# Shaping a minibinder for a carrier domain

The target is a carrier domain-containing protein from Actinomycetes, possibly just one domain of it. Its site spans helices and loops, mixing nonpolar and acidic side chains.

Target sequence: MTTNDVLRALTPLISAHARHLPATASSALTADTRLEQDLRMDSMAIVHVLEDIEDTFGFAIPDERLAGVYTVGDLVDIVRSTSEAPERVA

Starting binder, 79 residues: SEESEDDRRFLRIIRKLAIIFLFRFLRRNGGGGISDDTIDAFFDRMERKLSEHFGFSRDRVRRLLRRFIRRLLAQLAAA

Folding the sequences together gives this model.
């Protein structure tokens, strides 16, 4: 999947748990969108999104990836790198 | 002695929550100390939210949180 494909798949999952969506007409989430500062997500909301990602994409997110979860782009990177993990692990 | 698969999933989610909370707290506070009152408030809030999210009784959540805390403290003491 491309970065844009992953972002498109993540948008409804993230939006379901955001407490504040930007007032922009596009309502577009970008890789630079900050989960806490822009979308007002607390730690529980972020965990809900991570659960939804694991369920949707069928993998378990390693603990070391959790420390770097700050933006939508960080979530995109987790999905792309983890869904491609068999080639990188090998 | 009767750990269900739901209990195991619950403990994994608490682990994610604790990791994310800790790193976001450290980022906001520039490495300042965490007070006992802040820790107590965090776990009280976790109990309520986790009970609502999983549909578990508060007693079940308290037992699982105690198990998680004991395991976490044992790991820190071994380090």
């Amino acid at each position: 999947m491309t970065t844009n494909d992953v972002l498109r798949a993540l948008t409804p999952l993230i939006s379901a748990h955001a407490r504040h969506l930007p007032a922009t007409a596009s309502s577009a989430l970008t890789a630079d969108t900050r989960l806490e500062q822009d979308l007002r997500m607390d730690s529980m909301a972020i965990v809900h999104v991570l659960e939804d990602i694991e369920d949707t994409f069928g993998f378990a997110i390693p603990d070391e990836r959790l420390a770097g979860v700050y933006t939508v782009g960080d979530l995109v990177d987790i999905v792309r790198s983890t869904s491609e993990a068999p080639e990188r692990v090998a | 002695s009767e750990e269900s698969e739901d209990d195991r999933r619950f403990l994994r989610i608490i682990r994610k929550l604790a990791i994310i909370f800790l790193f976001r707290f450290l980022r906001r506070n520039g490495g300042g100390g965490i007070s006992d009152d802040t820790i107590d408030a965090f776990f009280d809030r976790m109990e309520r939210k986790l009970s609502e999210h999983f549909g578990f009784s508060r007693d079940r959540v308290r037992r699982l949180l105690r198990r998680f805390i004991r395991r976490l403290l044992a790991q820190l003491a071994a380090a």

All structures and binding outcomes here are computed, and none comes from an assay. Each step changes residues of the binder in the running best, initially the starting design.

## Step 1

Binder Arg24 touches target Glu36, Met41 and Ile46, and Arg27 rests on target Tyr70. Is there any benefit from lysine in place of Arg24 and asparagine in place of Arg27?

Prediction: No benefit, no harm. Lysine keeps a salt bridge to target Glu36 and asparagine hydrogen-bonds to Tyr70, perhaps an even trade.

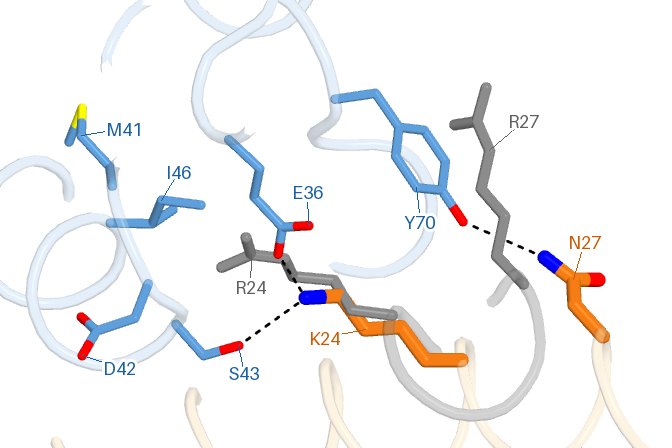
Lys24 and Asn27 (orange) replace the old side chains (gray) near target Glu36 and Tyr70 (blue). Throughout, dashed lines are the polar contacts of just the one model drawn; only those that persist from model to model count as bonds in the text.

## Step 2

Binder Arg9 has no steady partner, Arg15 and Lys16 pair with target Asp63 and Glu54, and Ile20 touches target Ser43. Do serine, glutamine, proline and threonine in their respective places improve binding, or are they a liability?

Prediction: They are a liability, and no reliable pose emerges. Proline may disrupt the first helix, though its effect is not isolated.

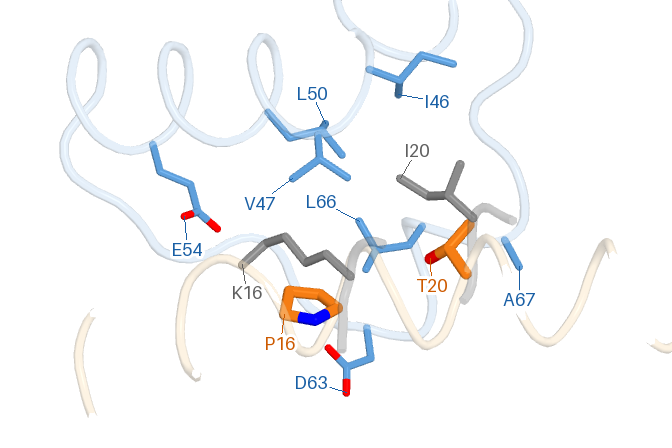
Thr20 and Pro16, overlaid on the earlier pose, near target Val47, Glu54 and Leu66.

## Step 3

Binder Phe21 grazes target Ser43. How does binding shift, if at all, with leucine in its place?

Prediction: It doesn't shift appreciably. Leucine settles against Ser43 while binder Ile20 loses that contact, possibly cancelling any gain.

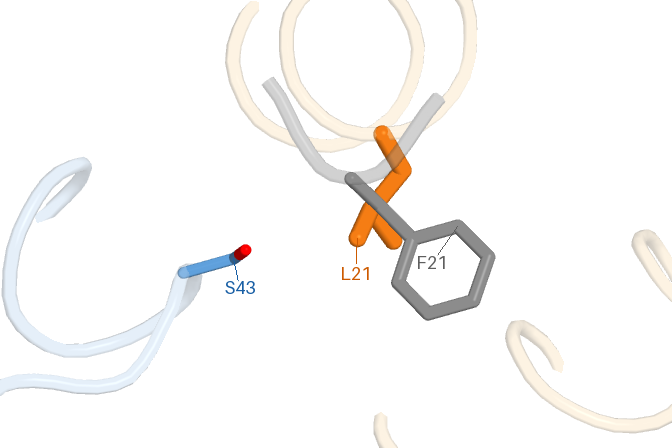
Leucine in place of Phe21, beside target Ser43.

## Step 4

Consider tyrosine in place of Arg28, which forms a salt bridge with target Glu36. Does it raise, lower or preserve binding?

Prediction: It preserves binding. Tyrosine hardly reaches Glu36, suggesting that this bridge is dispensable here.

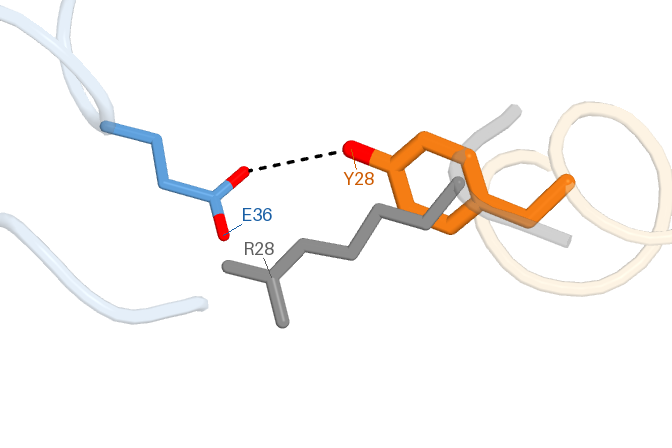
Tyrosine in place of Arg28, beside target Glu36.

## Step 5

Binder Arg24 pairs with target Glu36, and His53 hydrogen-bonds to target His48. Is anything gained with phenylalanine in place of each?

Prediction: No gain, no harm. Phe24 lies against target Glu36, Ile46 and Tyr70, while Phe53 finds no lasting partner. New packing may offset the lost polar bonds.

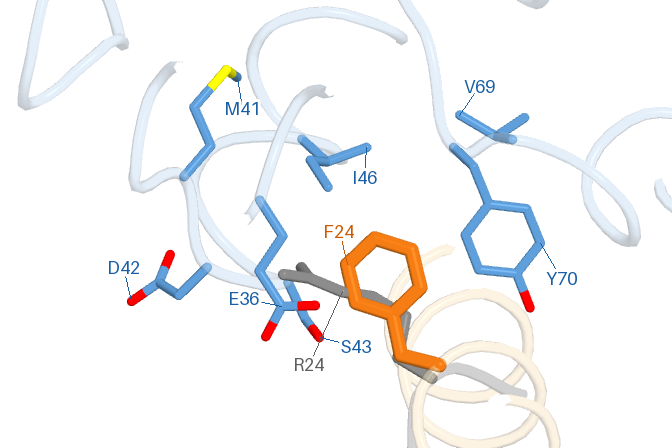
Phenylalanine in place of Arg24, near target Glu36, Ile46 and Tyr70.

## Step 6

Binder Lys16 touches target Val47 and Leu66 and pairs with Glu54, while Phe21 skims target Ser43. Do glutamine in place of Lys16 and tyrosine in place of Phe21 help or hinder binding?

Prediction: They hinder it, leaving the pose uncertain. One plausible cause is that neutral glutamine cannot form the salt bridge.

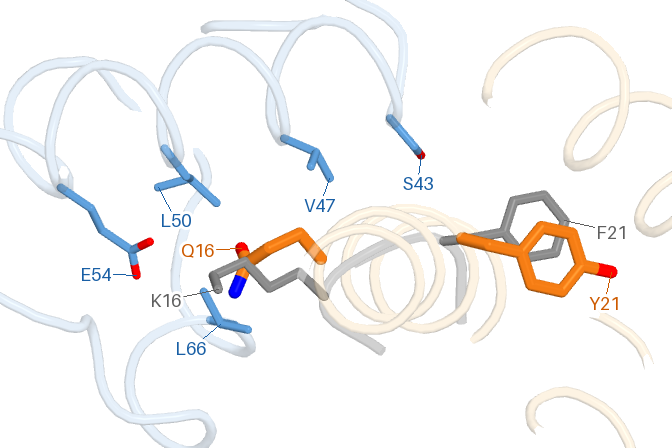
Gln16 and Tyr21, overlaid on the earlier pose, near target Ser43 and Glu54.

## Step 7

Binder Lys16 pairs with target Glu54, and Leu17 covers target Ser43, Met44 and Val47. How does binding shift with arginine in place of Lys16 and valine in place of Leu17?

Prediction: It shifts sharply upward, and both changes enter the running best. Arginine keeps lysine's contacts and adds target Asp63 and the Ile61 backbone, while valine keeps leucine's partners. Arginine's broad charged tip can bond in several directions, which may explain the gain, though valine could contribute.

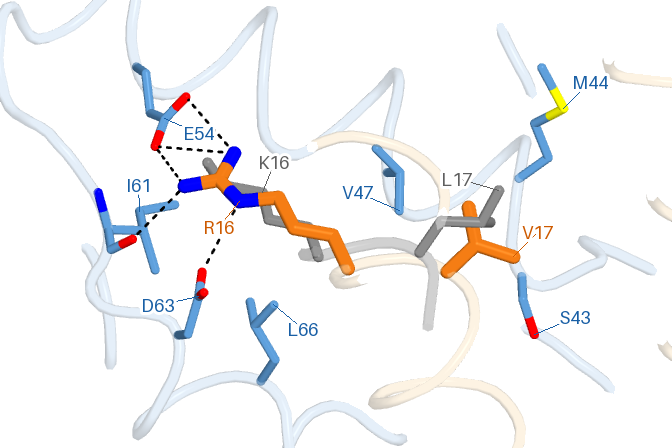
Arg16 and Val17 among target Val47, Glu54, Ile61 and Asp63.

## Step 8

Consider glutamine in place of Arg27, which leans on target Tyr70. Does it raise, lower or preserve binding?

Prediction: It lowers binding. Glutamine still touches Tyr70, but binder Phe21 and Lys49 lose contacts with target Ser43 and Met44, so the cost may be indirect.

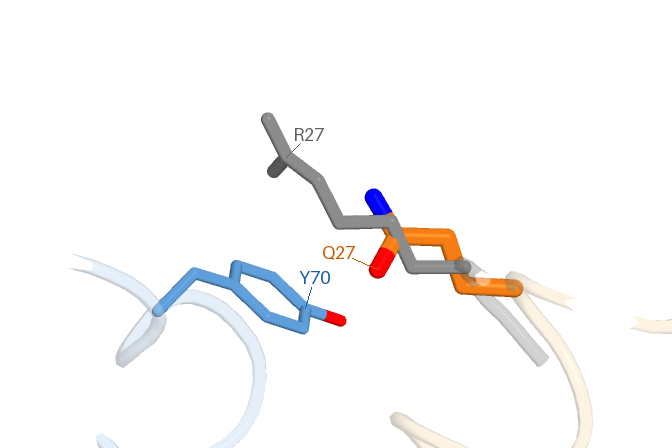
Glutamine in place of Arg27, beside target Tyr70.

## Step 9

Binder Arg24 now pairs with target Glu36, bonds to the Met41 backbone and touches Ile46 and Tyr70. Is there any benefit from leucine in its place?

Prediction: Yes, a computed benefit, and the change is carried forward. Leucine keeps only Tyr70, while binder Phe23 gains target Gly68. The contacts don't readily explain this, though arginine's bonds may not have repaid the cost of shedding water.

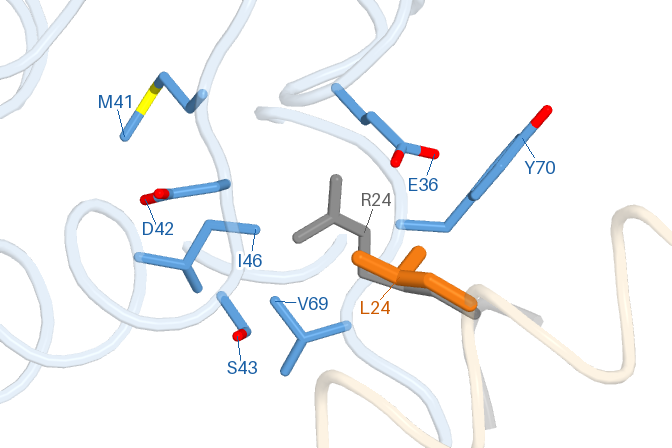
Leucine in place of Arg24, near target Glu36, Ile46 and Tyr70.

## Step 10

Binder Arg9 and Arg28 pair with target Glu51 and Glu36. Ile20 touches target Ser43, Ile46 and Leu66, and Phe23 covers target Ala67 and Gly68. Does binding improve or suffer with valine in place of Arg9, leucine of Ile20, histidine of Phe23 and asparagine of Arg28?

Prediction: It suffers badly. His23 and Asn28 form hydrogen bonds and Leu20 adds target Val69, but both salt bridges vanish. Lost charge or altered fit could be responsible.

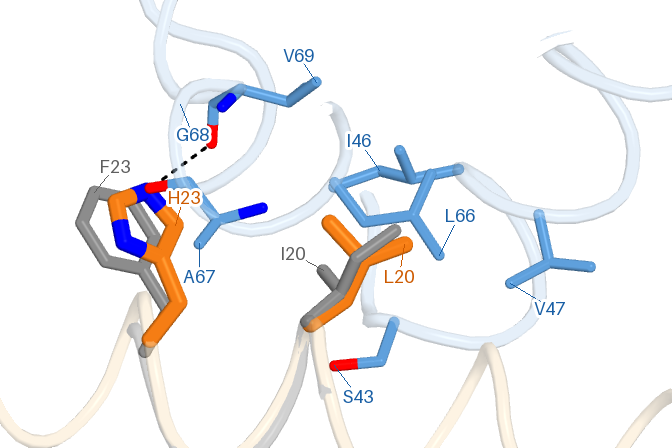
Leu20 and His23 near target Ile46, Ala67 and Val69.

## Step 11

Binder Ile20 nestles against target Ser43, Ile46 and Leu66. How does binding shift, if at all, with alanine in its place?

Prediction: It shifts steeply downward. Alanine reaches only Ser43, probably leaving a gap over the two nonpolar side chains.

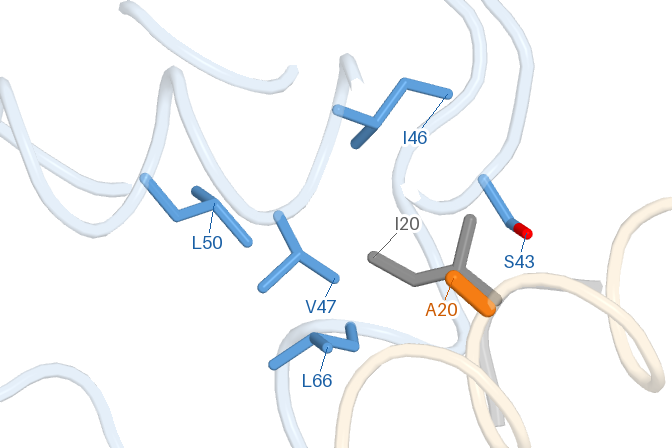
Alanine in place of Ile20, near target Ser43, Ile46 and Leu66.

## Step 12

Consider tyrosine in place of Arg16, isoleucine of Arg27, methionine of Phe42 and phenylalanine of His53. On the target, the first of these old residues bridges Glu54 and Asp63, the second touches Tyr70, the third grazes Ser43 and the fourth meets Met44 and His48. Does binding rise, fall or hold?

Prediction: It falls sharply, with no dependable pose. Losing Arg16's bonds is a likely cause, but the four changes cannot be separated.

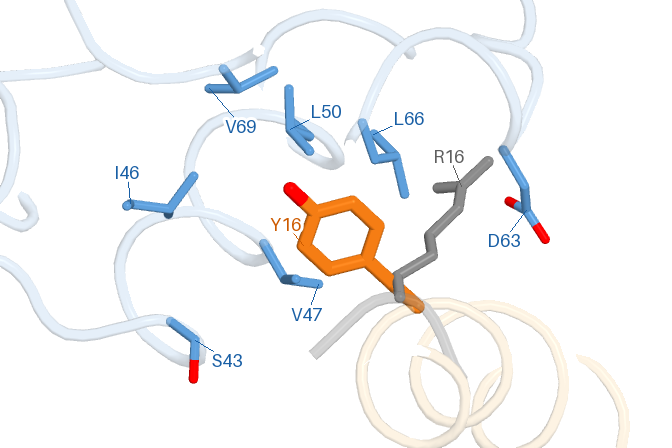
Tyrosine in place of Arg16, overlaid on the earlier pose, near target Val47 and Asp63.

## Step 13

Binder Arg16 bonds to target Glu54, Asp63 and Ile61. Is there any benefit from asparagine in its place?

Prediction: None. It is a severe liability, and the pose is unresolved. Short, neutral asparagine presumably lacks both the reach and the charge to link those acids.

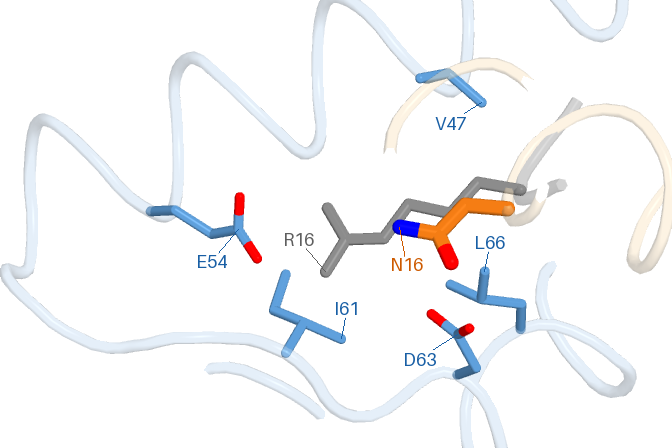
Asparagine in place of Arg16, overlaid on the earlier pose, near target Glu54 and Asp63.

## Step 14

Binder Arg9 and Arg15 pair with target Glu51 and Asp63, Val17 touches target Ser43, Met44 and Val47, and Leu24 meets target Tyr70. Do histidine, tyrosine, leucine and lysine in their respective places improve binding, or are they a liability?

Prediction: They are a major liability, and no trustworthy pose remains. Removing two salt-bridging arginines while undoing two retained changes offers several possible causes.

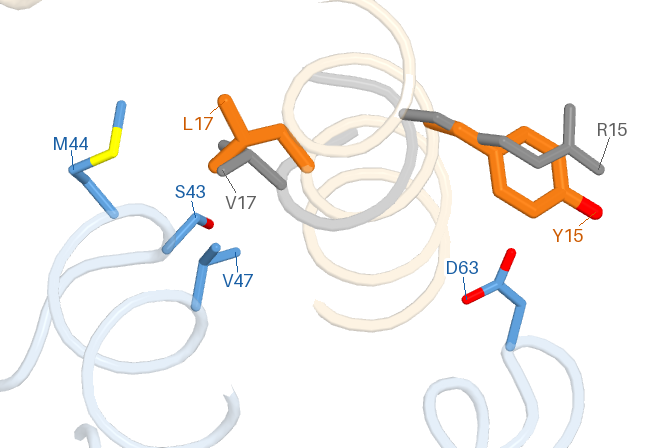
Leu17 and Tyr15 near target Met44, Val47 and Asp63.

## Step 15

Binder Ile19 lies against target Asp63, Leu66 and Ala67. How does binding shift with arginine in its place?

Prediction: It shifts far downward. Arginine loses Ala67 and forms no salt bridge with Asp63, while binder Arg9 and His53 also lose contacts. Despite the nearby acid, this spot seems to prefer compact, nonpolar packing.

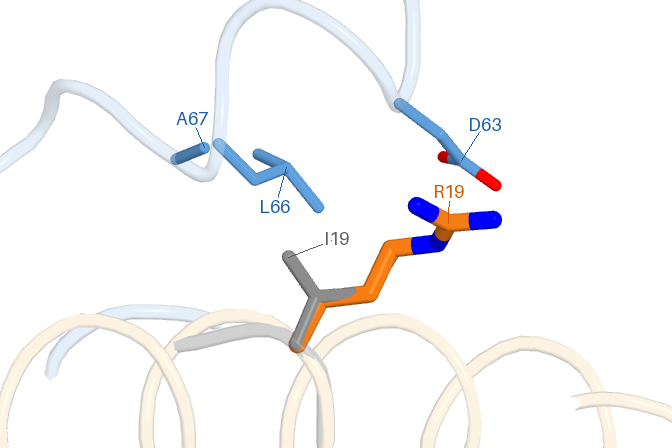
Arginine in place of Ile19, near target Asp63, Leu66 and Ala67.

## Step 16

Consider lysine in place of Ile13, methionine of Phe21, tyrosine of Phe23 and tryptophan of Arg27. In order, the old residues touch target Glu51, Ser43 (faintly), Ala67 with Gly68, and Tyr70. Does binding rise, fall or hold?

Prediction: It falls greatly. Lys13 pairs with target Glu51, but binder Arg9 loses that bridge and Lys49 loses one to target Asp42. Tyr23 and Trp27 both meet target Tyr70 and may unsettle the fit, though no single cause stands out.

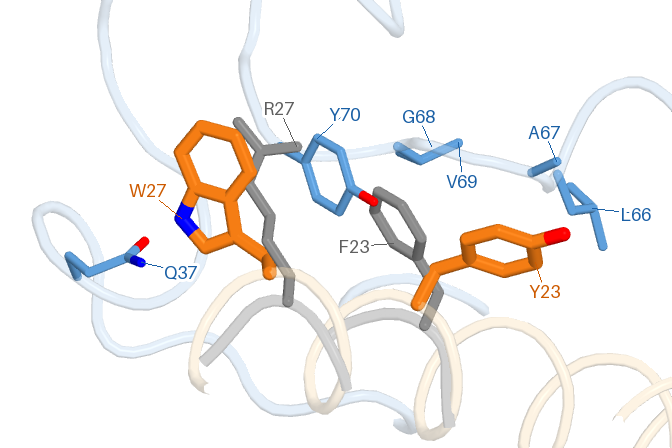
Tyr23 and Trp27 near target Ala67 and Tyr70.

## Step 17

Binder Leu50, on the second helix, rests on target Met44. Is there any benefit from histidine in its place?

Prediction: None. It is a liability. Histidine still touches Met44, but its polar ring probably suits that greasy side chain less well.

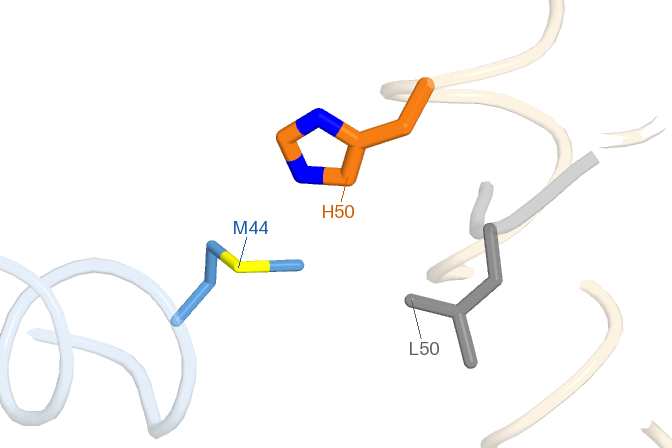
Histidine in place of Leu50 beside target Met44, with the old binder overlaid on the new pose.

## Step 18

Binder Ile20 touches target Ser43, Ile46 and Leu66, Phe21 brushes target Ser43, Arg27 meets target Tyr70, and His53 meets target Met44 and His48. Do valine, tryptophan, histidine and glutamate in their respective places improve binding, or are they a liability?

Prediction: They improve binding, and all four enter the running best. Val20 trades target Leu66 for Val47, Trp21 and His27 keep the old partners, and Glu53 hydrogen-bonds to target His48. Repacking and that bond may help, but the credit belongs to the set.

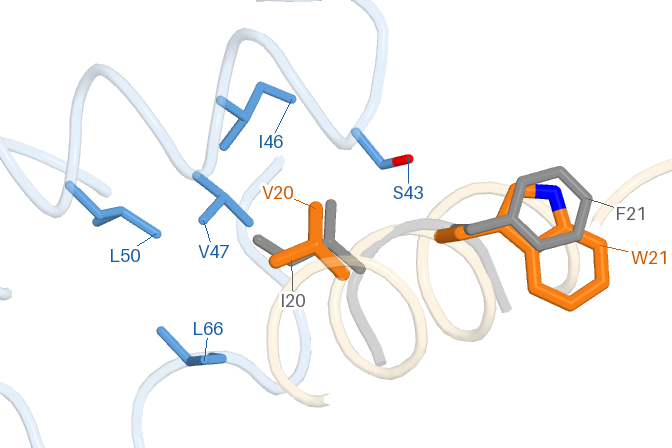
Val20 and Trp21 near target Ser43, Ile46 and Val47.

## Step 19

Binder Phe23 covers target Ala67 and Gly68, and its backbone bonds to target Tyr70. How does binding shift, if at all, with tyrosine in its place?

Prediction: It doesn't shift appreciably, so phenylalanine stays. The contacts are unchanged, suggesting the added hydroxyl has little to do.

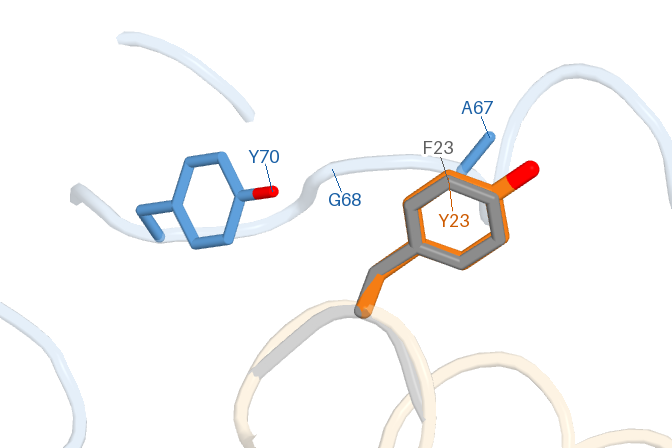
Tyrosine in place of Phe23, near target Ala67, Gly68 and Tyr70.

## What this target wants

The overall best is the design from step 18, predicted to bind far better than the start. It carries Arg16, Val17, Val20, Trp21, Leu24, His27 and Glu53.

Final binder: SEESEDDRRFLRIIRRVAIVWLFLFLHRNGGGGISDDTIDAFFDRMERKLSEEFGFSRDRVRRLLRRFIRRLLAQLAAA

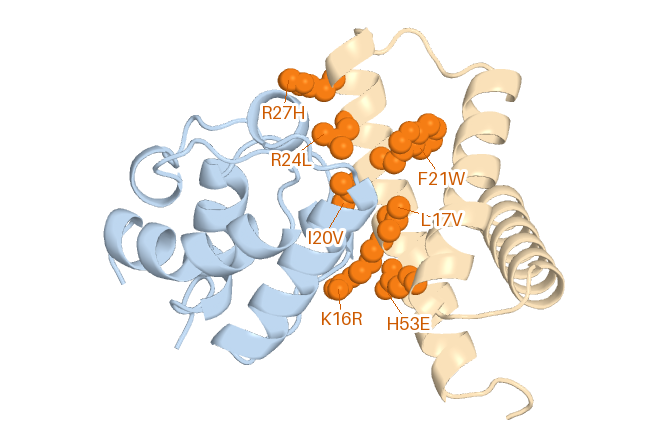
The final complex, with the target pale blue, the binder pale orange and side chains that differ from the start as orange spheres.

The predictions favor a first helix that offers positive charge to the target's acids and nonpolar side chains to the surface beside them. Binder Arg16 appears central, lying across target Val47 and Leu66 while bridging Glu54 and Asp63. Binder Arg9, Arg12 and Arg15 add neighboring salt bridges.

For packing, they favor branched, nonpolar side chains at binder positions 17, 19 and 20, phenylalanine or tyrosine at 23, and leucine at 24, against target Tyr70. On the second helix, they prefer leucine to histidine at 50, against target Met44. Binder positions 21 and 28 appear more forgiving, while 27 gives mixed results.

They disfavor a neutral residue at binder position 16, arginine at 19, alanine at 20 and glutamine at 27. Extra polar bonds are no guarantee either: at position 24, leucine is predicted to bind better than a more richly bonded arginine.